# Changes to a minibinder against an isochorismatase family protein

Target, an isochorismatase family protein from Pyrodictiaceae: MLDPRNTVVVLIDVQEKLAKIIPNVDSILVNTRLLVSYALGEGIPVIVTKQVKLGEIVPELRDLLEGRAHVVEKKTFSCFGSKEFVSTLEKLERKTLVIAGLETHICVLQTVYDALERGYDVVVAVDAVGSQLASDHEYGLHAIEKLGAILLPAESIVYWLLKSAEHPRFKEALEEVKKRRKALLK

Starting binder, 70 residues: DFERRLRLRAEYRARLQAAKAEHDRQLRQVDAEGGNEVTPEVDARRRELTRAYNAWVRRLYAYYQRLLEQ

Backbone model:
Amino acid sequence: MLDPRNTVVVLIDVQEKLAKIIPNVDSILVNTRLLVSYALGEGIPVIVTKQVKLGEIVPELRDLLEGRAHVVEKKTFSCFGSKEFVSTLEKLERKTLVIAGLETHICVLQTVYDALERGYDVVVAVDAVGSQLASDHEYGLHAIEKLGAILLPAESIVYWLLKSAEHPRFKEALEEVKKRRKALLK
Amino acid sequence: DFERRLRLRAEYRARLQAAKAEHDRQLRQVDAEGGNEVTPEVDARRRELTRAYNAWVRRLYAYYQRLLEQ
């Protein structure tokens, strides 16, 4: 299913002004950090989008992403409305998008629709996306699944990419998994 | 006009799914020919096949977008 040689992570609009209005943002950021830290360590490309007027990328991810991710600004809700995003993605020559970010029912949903229409396979990290209203998030996920994207927890995505406990980076990944579980089980 | 657009979208999606299935088969074949081991040669073949798939789908998508604008 997931292959690190054919995967790109797309992190959508996780910016200060938007994050402030997301009630479960702390858990979303924990799960996003697990996914992105694993991806960067594995050499999986990460594209980060910033919607104009929503502020900077949240501090919780800034240290992880600085100098290590492709940053793209956009004015459109779908990432595919940005020529820079499309060009960046096409140059990477990957077929599978793993998507996280905000909001589930707007930018995430519209990006999933466009990605699938353009021949990408899409996996959404369900615990690394969110919306201000729980019902909008829930119906956004229903629409995303109906469109043909695969919905998985961030931890499941990491384990699929690892495939085996014998993976050279398994111990490093396990430490991040333990940090995630400790944070979420409090 | 509605029936034409519906037919064109269905046609595109069918061709897209066929292209996806063929690309999946090609990757499985390259992996099997390499003994299911990750090697530079297998990776290069896989990237070549993915590049070809992406280029084909870009052309297919552009073609149907033009037809839908008519």
């Amino acid at each position: 299913m997931l292959d690190p040689r054919n995967t790109v992570v797309v992190l959508i609009d996780v910016q200060e002004k938007l994050a402030k209005i997301i009630p479960n943002v702390d858990s979303i950021l924990v799960n996003t950090r697990l996914l992105v830290s694993y991806a960067l360590g594995e050499g999986i490309p990460v594209i980060v989008t910033k919607q104009v007027k929503l502020g900077e990328i949240v501090p919780e991810l800034r240290d992880l992403l600085e100098g290590r991710a492709h940053v793209v600004e956009k004015k459109t809700f779908s990432c595919f409305g940005s020529k820079e995003f499309v060009s960046t993605l096409e140059k990477l020559e990957r077929k599978t998008l793993v998507i996280a970010g905000l909001e589930t029912h707007i930018c995430v949903l519209q990006t999933v629709y466009d990605a699938l229409e353009r021949g990408y396979d899409v996996v959404v990290a369900v615990d690394a996306v969110g919306s201000q209203l729980a019902s909008d998030h829930e119906y956004g996920l229903h629409a995303i699944e109906k469109l043909g994207a695969i919905l998985l927890p961030a931890e499941s995505i990491v384990y699929w990419l690892l495939k085996s406990a014998e993976h050279p980076r398994f111990k490093e990944a396990l430490e991040e998994v333990k940090k995630r579980r400790k944070a979420l089980l409090k | 006009d509605f029936e034409r657009r519906l037919r064109l979208r269905a046609e595109y999606r069918a061709r897209l799914q066929a292209a996806k299935a063929e690309h999946d088969r090609q990757l499985r074949q390259v992996d099997a020919e390499g003994g299911n081991e990750v090697t530079p040669e297998v990776d290069a073949r896989r990237r070549e096949l993915t590049r070809a798939y992406n280029a084909w789908v870009r052309r297919l998508y552009a073609y149907y977008q033009r037809l839908l604008e008519q």

The binder's two helices lay across a highly charged site. The target contributed an N-terminal loop (Asp3, Arg5, Asn6), a stretch from helical Glu90 to loop residue Lys95, and a helix bearing Tyr113, Glu117 and Arg118, which led through Gly119 and Tyr120 to strand residue Asp121. All structures and binding outcomes here were computed rather than measured.

## The target's N-terminal loop and neighbouring contacts

The first round combined Leu16Phe in helix 1 with Arg46Tyr and Tyr61His in helix 2. Leu16 had rested on target Gly119, Arg46 on target Asp3 and Arg5, and Tyr61 on target Glu117 and Arg118. Introducing these changes sharply decreased predicted affinity. No reliable pose emerged, and no single change could be blamed.

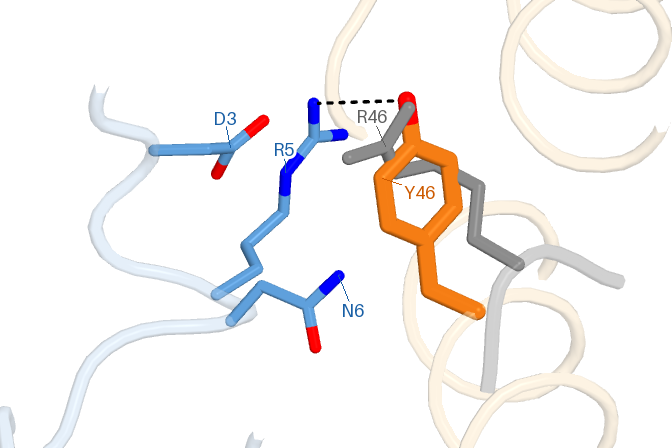
Arg46Tyr near target Asp3, Arg5 and Asn6, with the old side chain gray, the new one orange and target residues blue. Dashes in these pictures mark polar contacts in a single prediction; some don't hold up in repeat predictions, and the text doesn't count them.

Round 2 paired Asp43Glu with Arg46Asp. In helix 2, Asp43 had formed a salt bridge with target Arg5, while Arg46 bridged to target Asp3 but sat near the like-charged Arg5. The predicted effect on binding was neutral. Asp46 took over the Arg5 bridge and Glu43 merely leaned on that residue, so relieved repulsion may have balanced the lost Asp3 pairing.

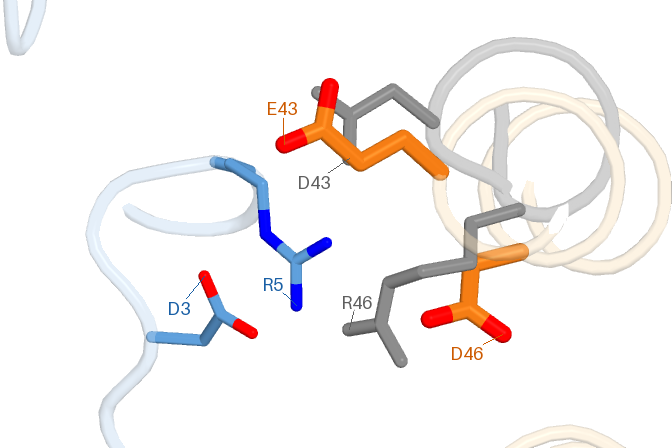
Arg46Asp and Asp43Glu beside target Asp3 and Arg5.

Round 3 tested Arg9Met, Asp43Thr and Glu69Ala. Only Asp43 had held a steady contact, its bridge to target Arg5. The set was a predicted winner and became the running best. Thr43 lay against Arg5, Met9 grazed target Glu117, Ala69 made no lasting contact, and binder Tyr53 settled onto target Gly119. The bridge from position 43 seemed dispensable, though these contacts did not clearly explain the gain.

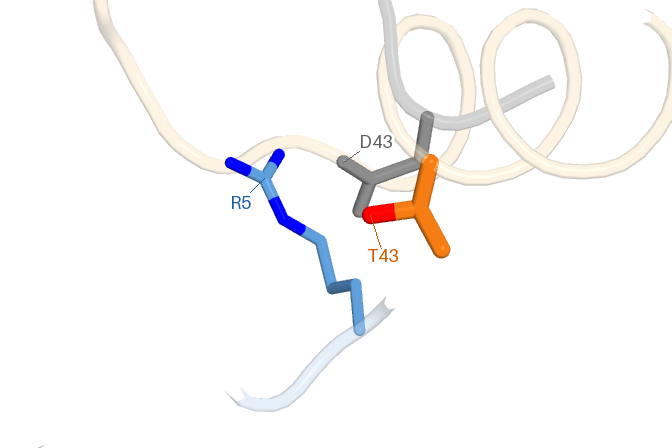
Asp43Thr beside target Arg5.

## Target Glu117 to Asp121 and the flanking loops

Round 4 combined Tyr12Met and Arg47Ile. Tyr12, in helix 1, had hydrogen-bonded to the backbone of target Glu117; Arg47, in helix 2, had paired with target Glu93 near Arg94. Grafting both onto the running best greatly loosened its modelled grip. The complex could not be placed with confidence, perhaps because neither replacement could supply those polar bonds.

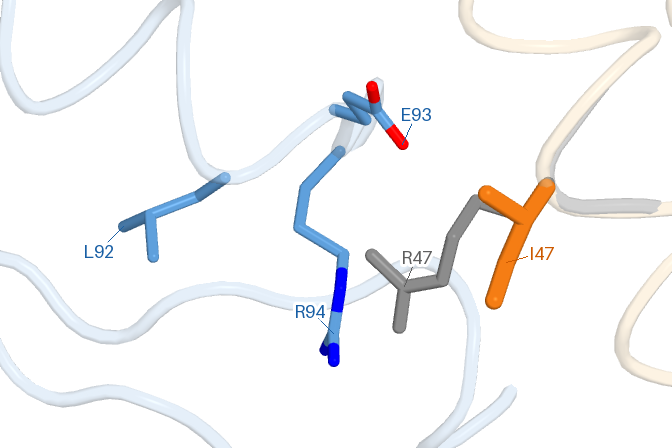
Arg47Ile, superimposed on the earlier pose, near target Glu93 and Arg94.

Round 5 brought Lys20Arg, Val42Gln and Tyr61Arg. Lys20, in helix 1, had touched target Lys95, Gly119, Tyr120 and Asp121; Val42 had brushed target Arg5, and Tyr61 had rested on target Arg118. These changes greatly decreased predicted affinity. Arg20 kept its bonds to Lys95 and Asp121 but lost the rest, Gln42 and binder Thr43 left Arg5, and Arg61 set a positive charge against Arg118. Poorer packing and repulsion probably both contributed.

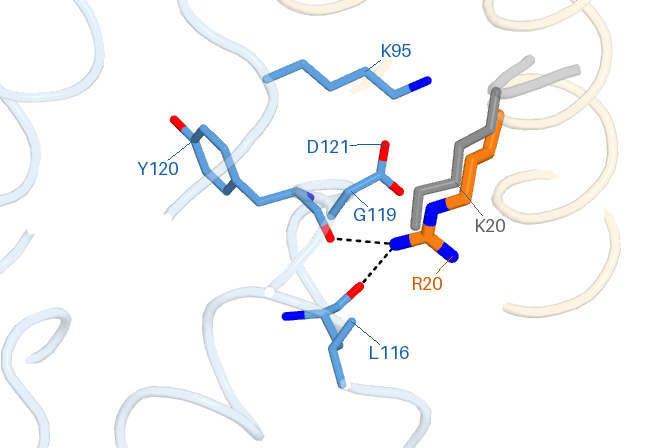
Lys20Arg among target Lys95, Gly119, Tyr120 and Asp121.

Round 6 joined Leu16Tyr, at the contact with target Gly119, to Arg46Asp, beside target Asp3 and Arg5. The computed effect on binding was strongly unfavorable, and no dependable pose was found. Asp46 had been tolerated in round 2, albeit with different neighbours, so suspicion fell on Tyr16. Glycine leaves the backbone exposed, and a ring may have been too bulky for so close an approach.

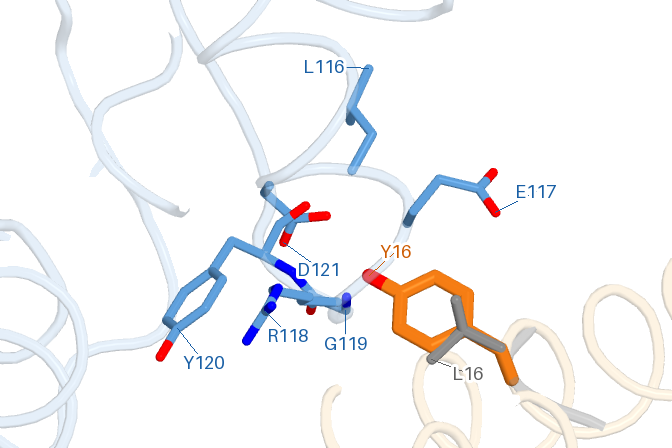
Leu16Tyr, superimposed on the earlier pose, facing target Glu117 to Asp121.

## Around target Lys95 and Glu90

Round 7 combined His23Arg and Arg46His. His23, in helix 1, had hydrogen-bonded to and lain against target Lys95, while Arg46 still contacted target Asp3 and Arg5. The pair was a predicted winner and was carried forward. Arg23 reached target Asp121 for a salt bridge, despite the nearby charge of Lys95. His46 hydrogen-bonded to target Arg5 and Asn6, plausibly because a mostly neutral ring suited that loop better than a cation. Binder Leu27 and Thr50 gained contact with Lys95 as Asp24 and Tyr53 lost it, and Thr50 bonded to Asn6.

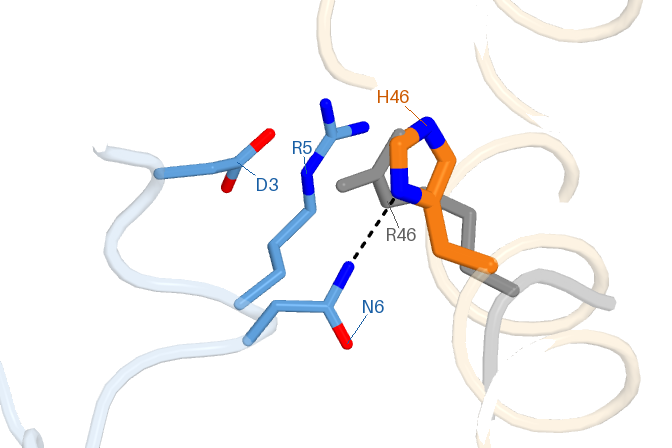
Arg46His beside target Asp3, Arg5 and Asn6.

Round 8 tested Arg23His, Ala52Asp and Asn54Arg. Arg23 had bridged to target Asp121. In helix 2, Ala52 had no steady partner, and Asn54 had bonded to target Glu93 and the Arg94 backbone. Grafting these onto the running best left its modelled grip about the same, and they were not kept. Arg54 paired with target Glu90 and bonded to target Tyr120 and the Arg118 backbone, while Asp52 stayed unengaged. Losing the Asp121 bridge from position 23 may have cancelled a gain at 54.

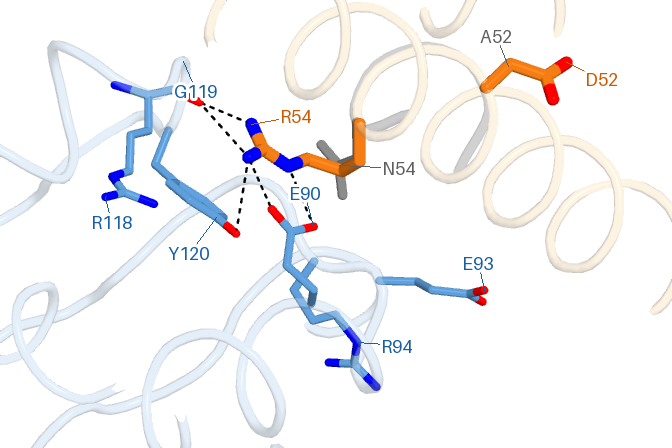
Asn54Arg and Ala52Asp, shown with target Glu90, Glu93, Arg118 and Tyr120.

Round 9 paired Tyr12Val with Asn54His, replacing residues bonded to target Glu117 and to target Glu93 and Arg94, respectively. Introducing them sharply decreased predicted affinity and left the pose uncertain. Valine, like methionine earlier, lacked the tyrosine hydroxyl, although His54 may have shared responsibility.

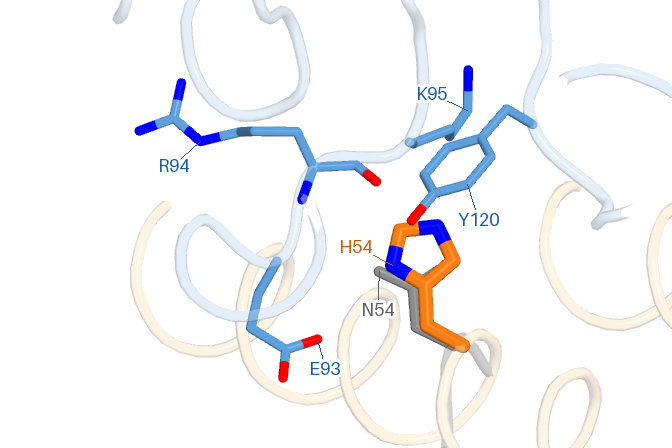
Asn54His, superimposed on the earlier pose, near target Glu93, Arg94 and Tyr120.

Round 10 combined Asn54Arg, at the contact with target Glu93 and Arg94, with Tyr63Glu, at a helix 2 position without a steady partner. The predicted effect on binding was favorable, and this became the running best. Arg54 again linked target Glu90, Arg118 and Tyr120, now with Arg23 retained. Binder Arg58 also bridged to Glu90, and Tyr12 closed onto target Glu117. Because Glu63 made no stable contact, arginine's reach and bonding capacity were the likelier cause, though the change was never tested alone.

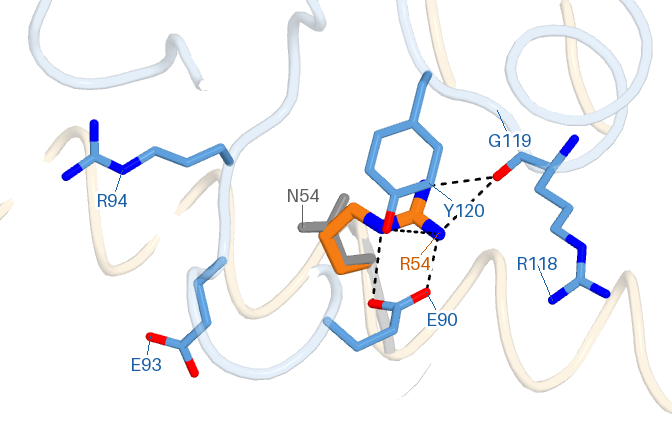
Asn54Arg among target Glu90, Arg118 and Tyr120.

## The target's acidic residues and Gly119

Round 11 tested Tyr12Asp and Thr50Gln. Tyr12 had engaged target Glu117, while Thr50, in helix 2, had bonded to target Asn6 and nestled against Arg94 and Lys95. The pair was a heavy loser in predicted binding. Asp12 disengaged, Gln50 retained only Lys95, and binder Arg13 and His46 lost their bonds to Glu117 and Arg5, respectively. A short acid probably suited Glu117 poorly, and glutamine may have been too long at 50.

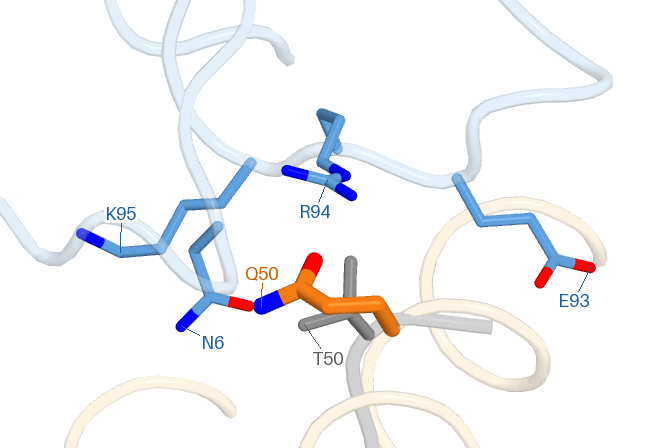
Thr50Gln near target Asn6, Arg94 and Lys95.

Round 12 combined Arg13Gln and Arg54Ser. Arg13, in helix 1, had bonded to target Tyr113 and Glu117, and Arg54 to target Glu90, Arg118 and Tyr120. Grafting these onto the running best loosened its modelled grip. Neither shorter, uncharged replacement held a contact, and binder Arg58 left Glu90. Binder Tyr61 gained contact with Glu117, apparently too little to replace the salt bridges.

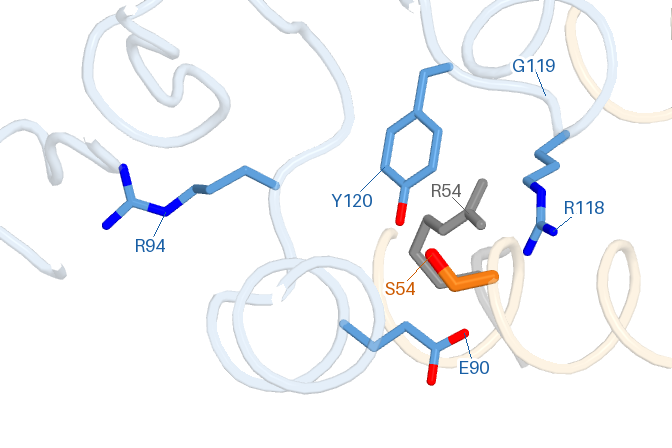
Arg54Ser near target Glu90, Arg118 and Tyr120.

Round 13 applied Arg47Tyr, Arg54Trp and Arg58Glu along helix 2. Arg47 had sat near target Arg94, and the other two had paired with target Glu90. These changes greatly decreased predicted affinity, and no credible pose remained. Replacing the partners of Glu90 with a bulky ring and a like charge was a plausible cause.

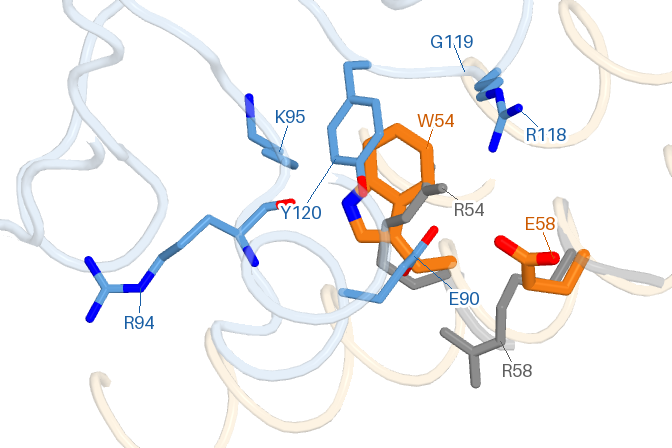
Arg54Trp and Arg58Glu, superimposed on the earlier pose, near target Glu90, Arg118 and Tyr120.

Round 14 paired Leu16Ala, over target Gly119, with Arg54Asn, in the network around target Glu90. The computed effect on binding was strongly unfavorable. Ala16 fell out of contact, Asn54 bonded only to the target Arg94 backbone, and binder Arg51 and Arg58 lost their bridges to target Glu93 and Glu90. Since earlier running bests had carried Asn54, the large drop suggested that alanine was also too small at 16.

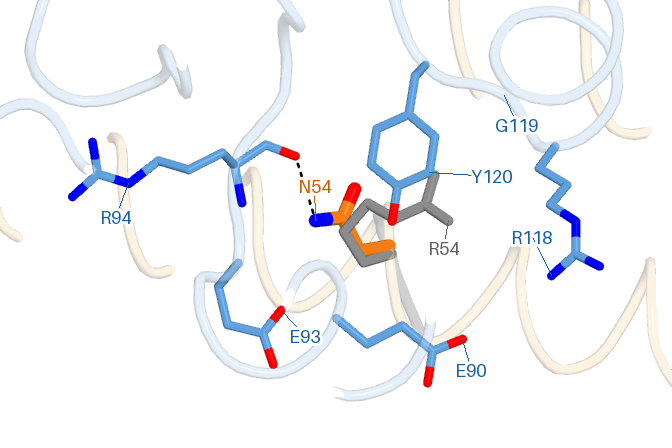
Arg54Asn near target Glu90, Glu93 and Arg94.

Round 15 tested Leu16His and Lys20Trp. Both original residues had lain on target Gly119, and Lys20 had also paired with target Asp121. The combination was a heavy loser in predicted binding, with no trustworthy pose. Rings may have crowded this backbone surface, and tryptophan could not replace the salt bridge.

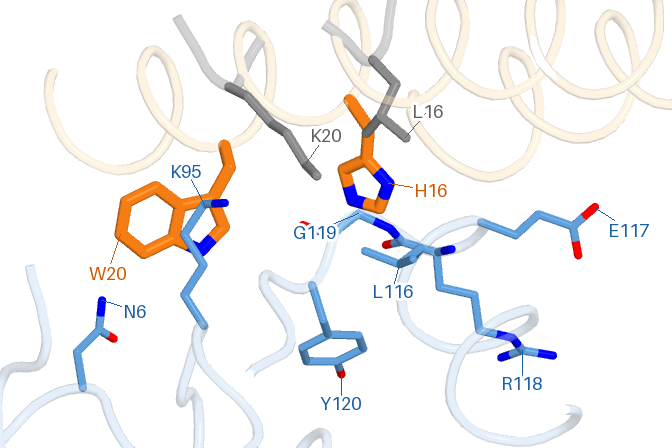
Leu16His and Lys20Trp facing target Lys95 and Leu116 to Tyr120.

## Target Lys95 and the interface rim

Round 16 combined Arg23Lys with Val38Leu. Arg23 had contacted target Lys95 and Asp121, and Val38, in the binder's loop, had skimmed target Arg5. Grafting both onto the running best loosened its modelled grip. Lys23 kept the same partners and Leu38 met Arg5 more fully, but binder Tyr12 and Lys20 no longer lay snugly on target Glu117 and Gly119. The local contacts offered no clear explanation.

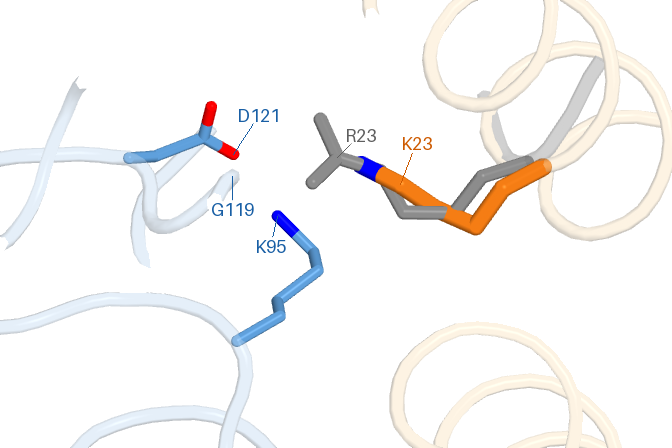
Arg23Lys beside target Lys95 and Asp121.

Round 17 paired Leu27Phe with Tyr61Gln. Leu27, in helix 1, had rested on target Lys95, and Tyr61 on target Arg118. Introducing these changes decreased predicted affinity. Phe27 additionally reached target Asn6, but binder His46 lost its bond there and Asp31 lost a bridge to target Arg5. Gln61 only grazed Arg118. The new ring may have disturbed the loop contacts, while glutamine lacked tyrosine's broad face.

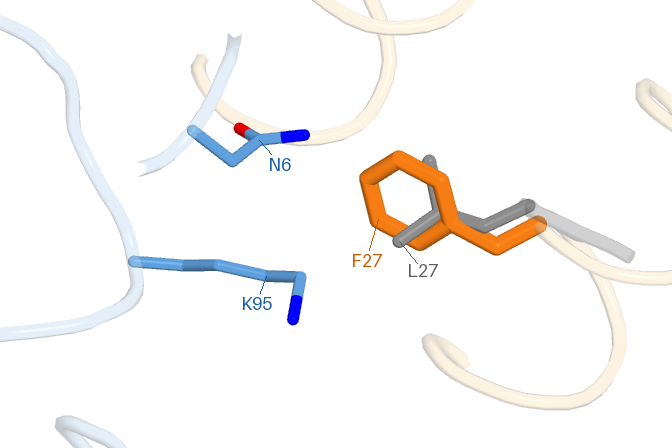
Leu27Phe beside target Asn6 and Lys95.

## The whole interface

The best design came from round 10 and carried Arg9Met, His23Arg, Asp43Thr, Arg46His, Asn54Arg, Tyr63Glu and Glu69Ala. Its predicted binding was far better than that of the starting binder, and its interface was modelled with confidence.

Final binder: DFERRLRLMAEYRARLQAAKAERDRQLRQVDAEGGNEVTPEVTARHRELTRAYRAWVRRLYAEYQRLLAQ

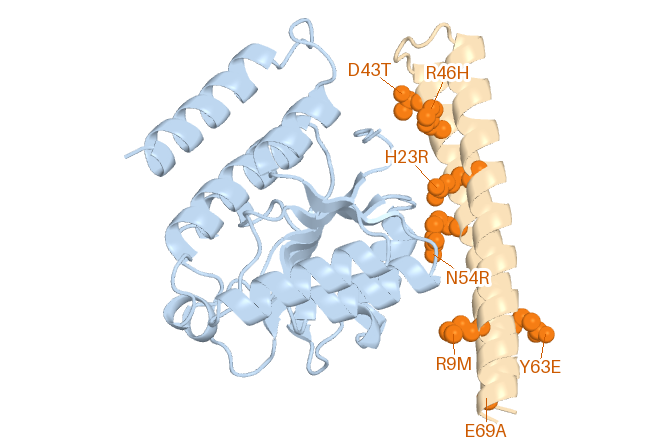
The final complex, with the target pale blue, the binder pale orange and side chains that differ from the start as orange spheres.

Because changes always came in groups, preferences at single positions remained inferences. The predictions favored long, positive binder side chains facing the target's acids: Arg13 at Glu117, Lys20 and Arg23 at Asp121, Arg51 at Glu93, and Arg54 and Arg58 at Glu90. They favored tyrosines at binder positions 12, 53 and 61, against target Glu117, Gly119 and Arg118, and a mid-sized aliphatic Leu16 over Gly119. Along the target's basic loops, they favored mainly uncharged partners (Leu27, Thr43, His46 and Thr50), with binder Asp31 pairing with target Arg5.

The predictions disfavored designs that replaced Tyr12 or Tyr61, put a ring or alanine at 16, enlarged Lys20, or stripped away the positive charges facing target Glu90 and Glu117.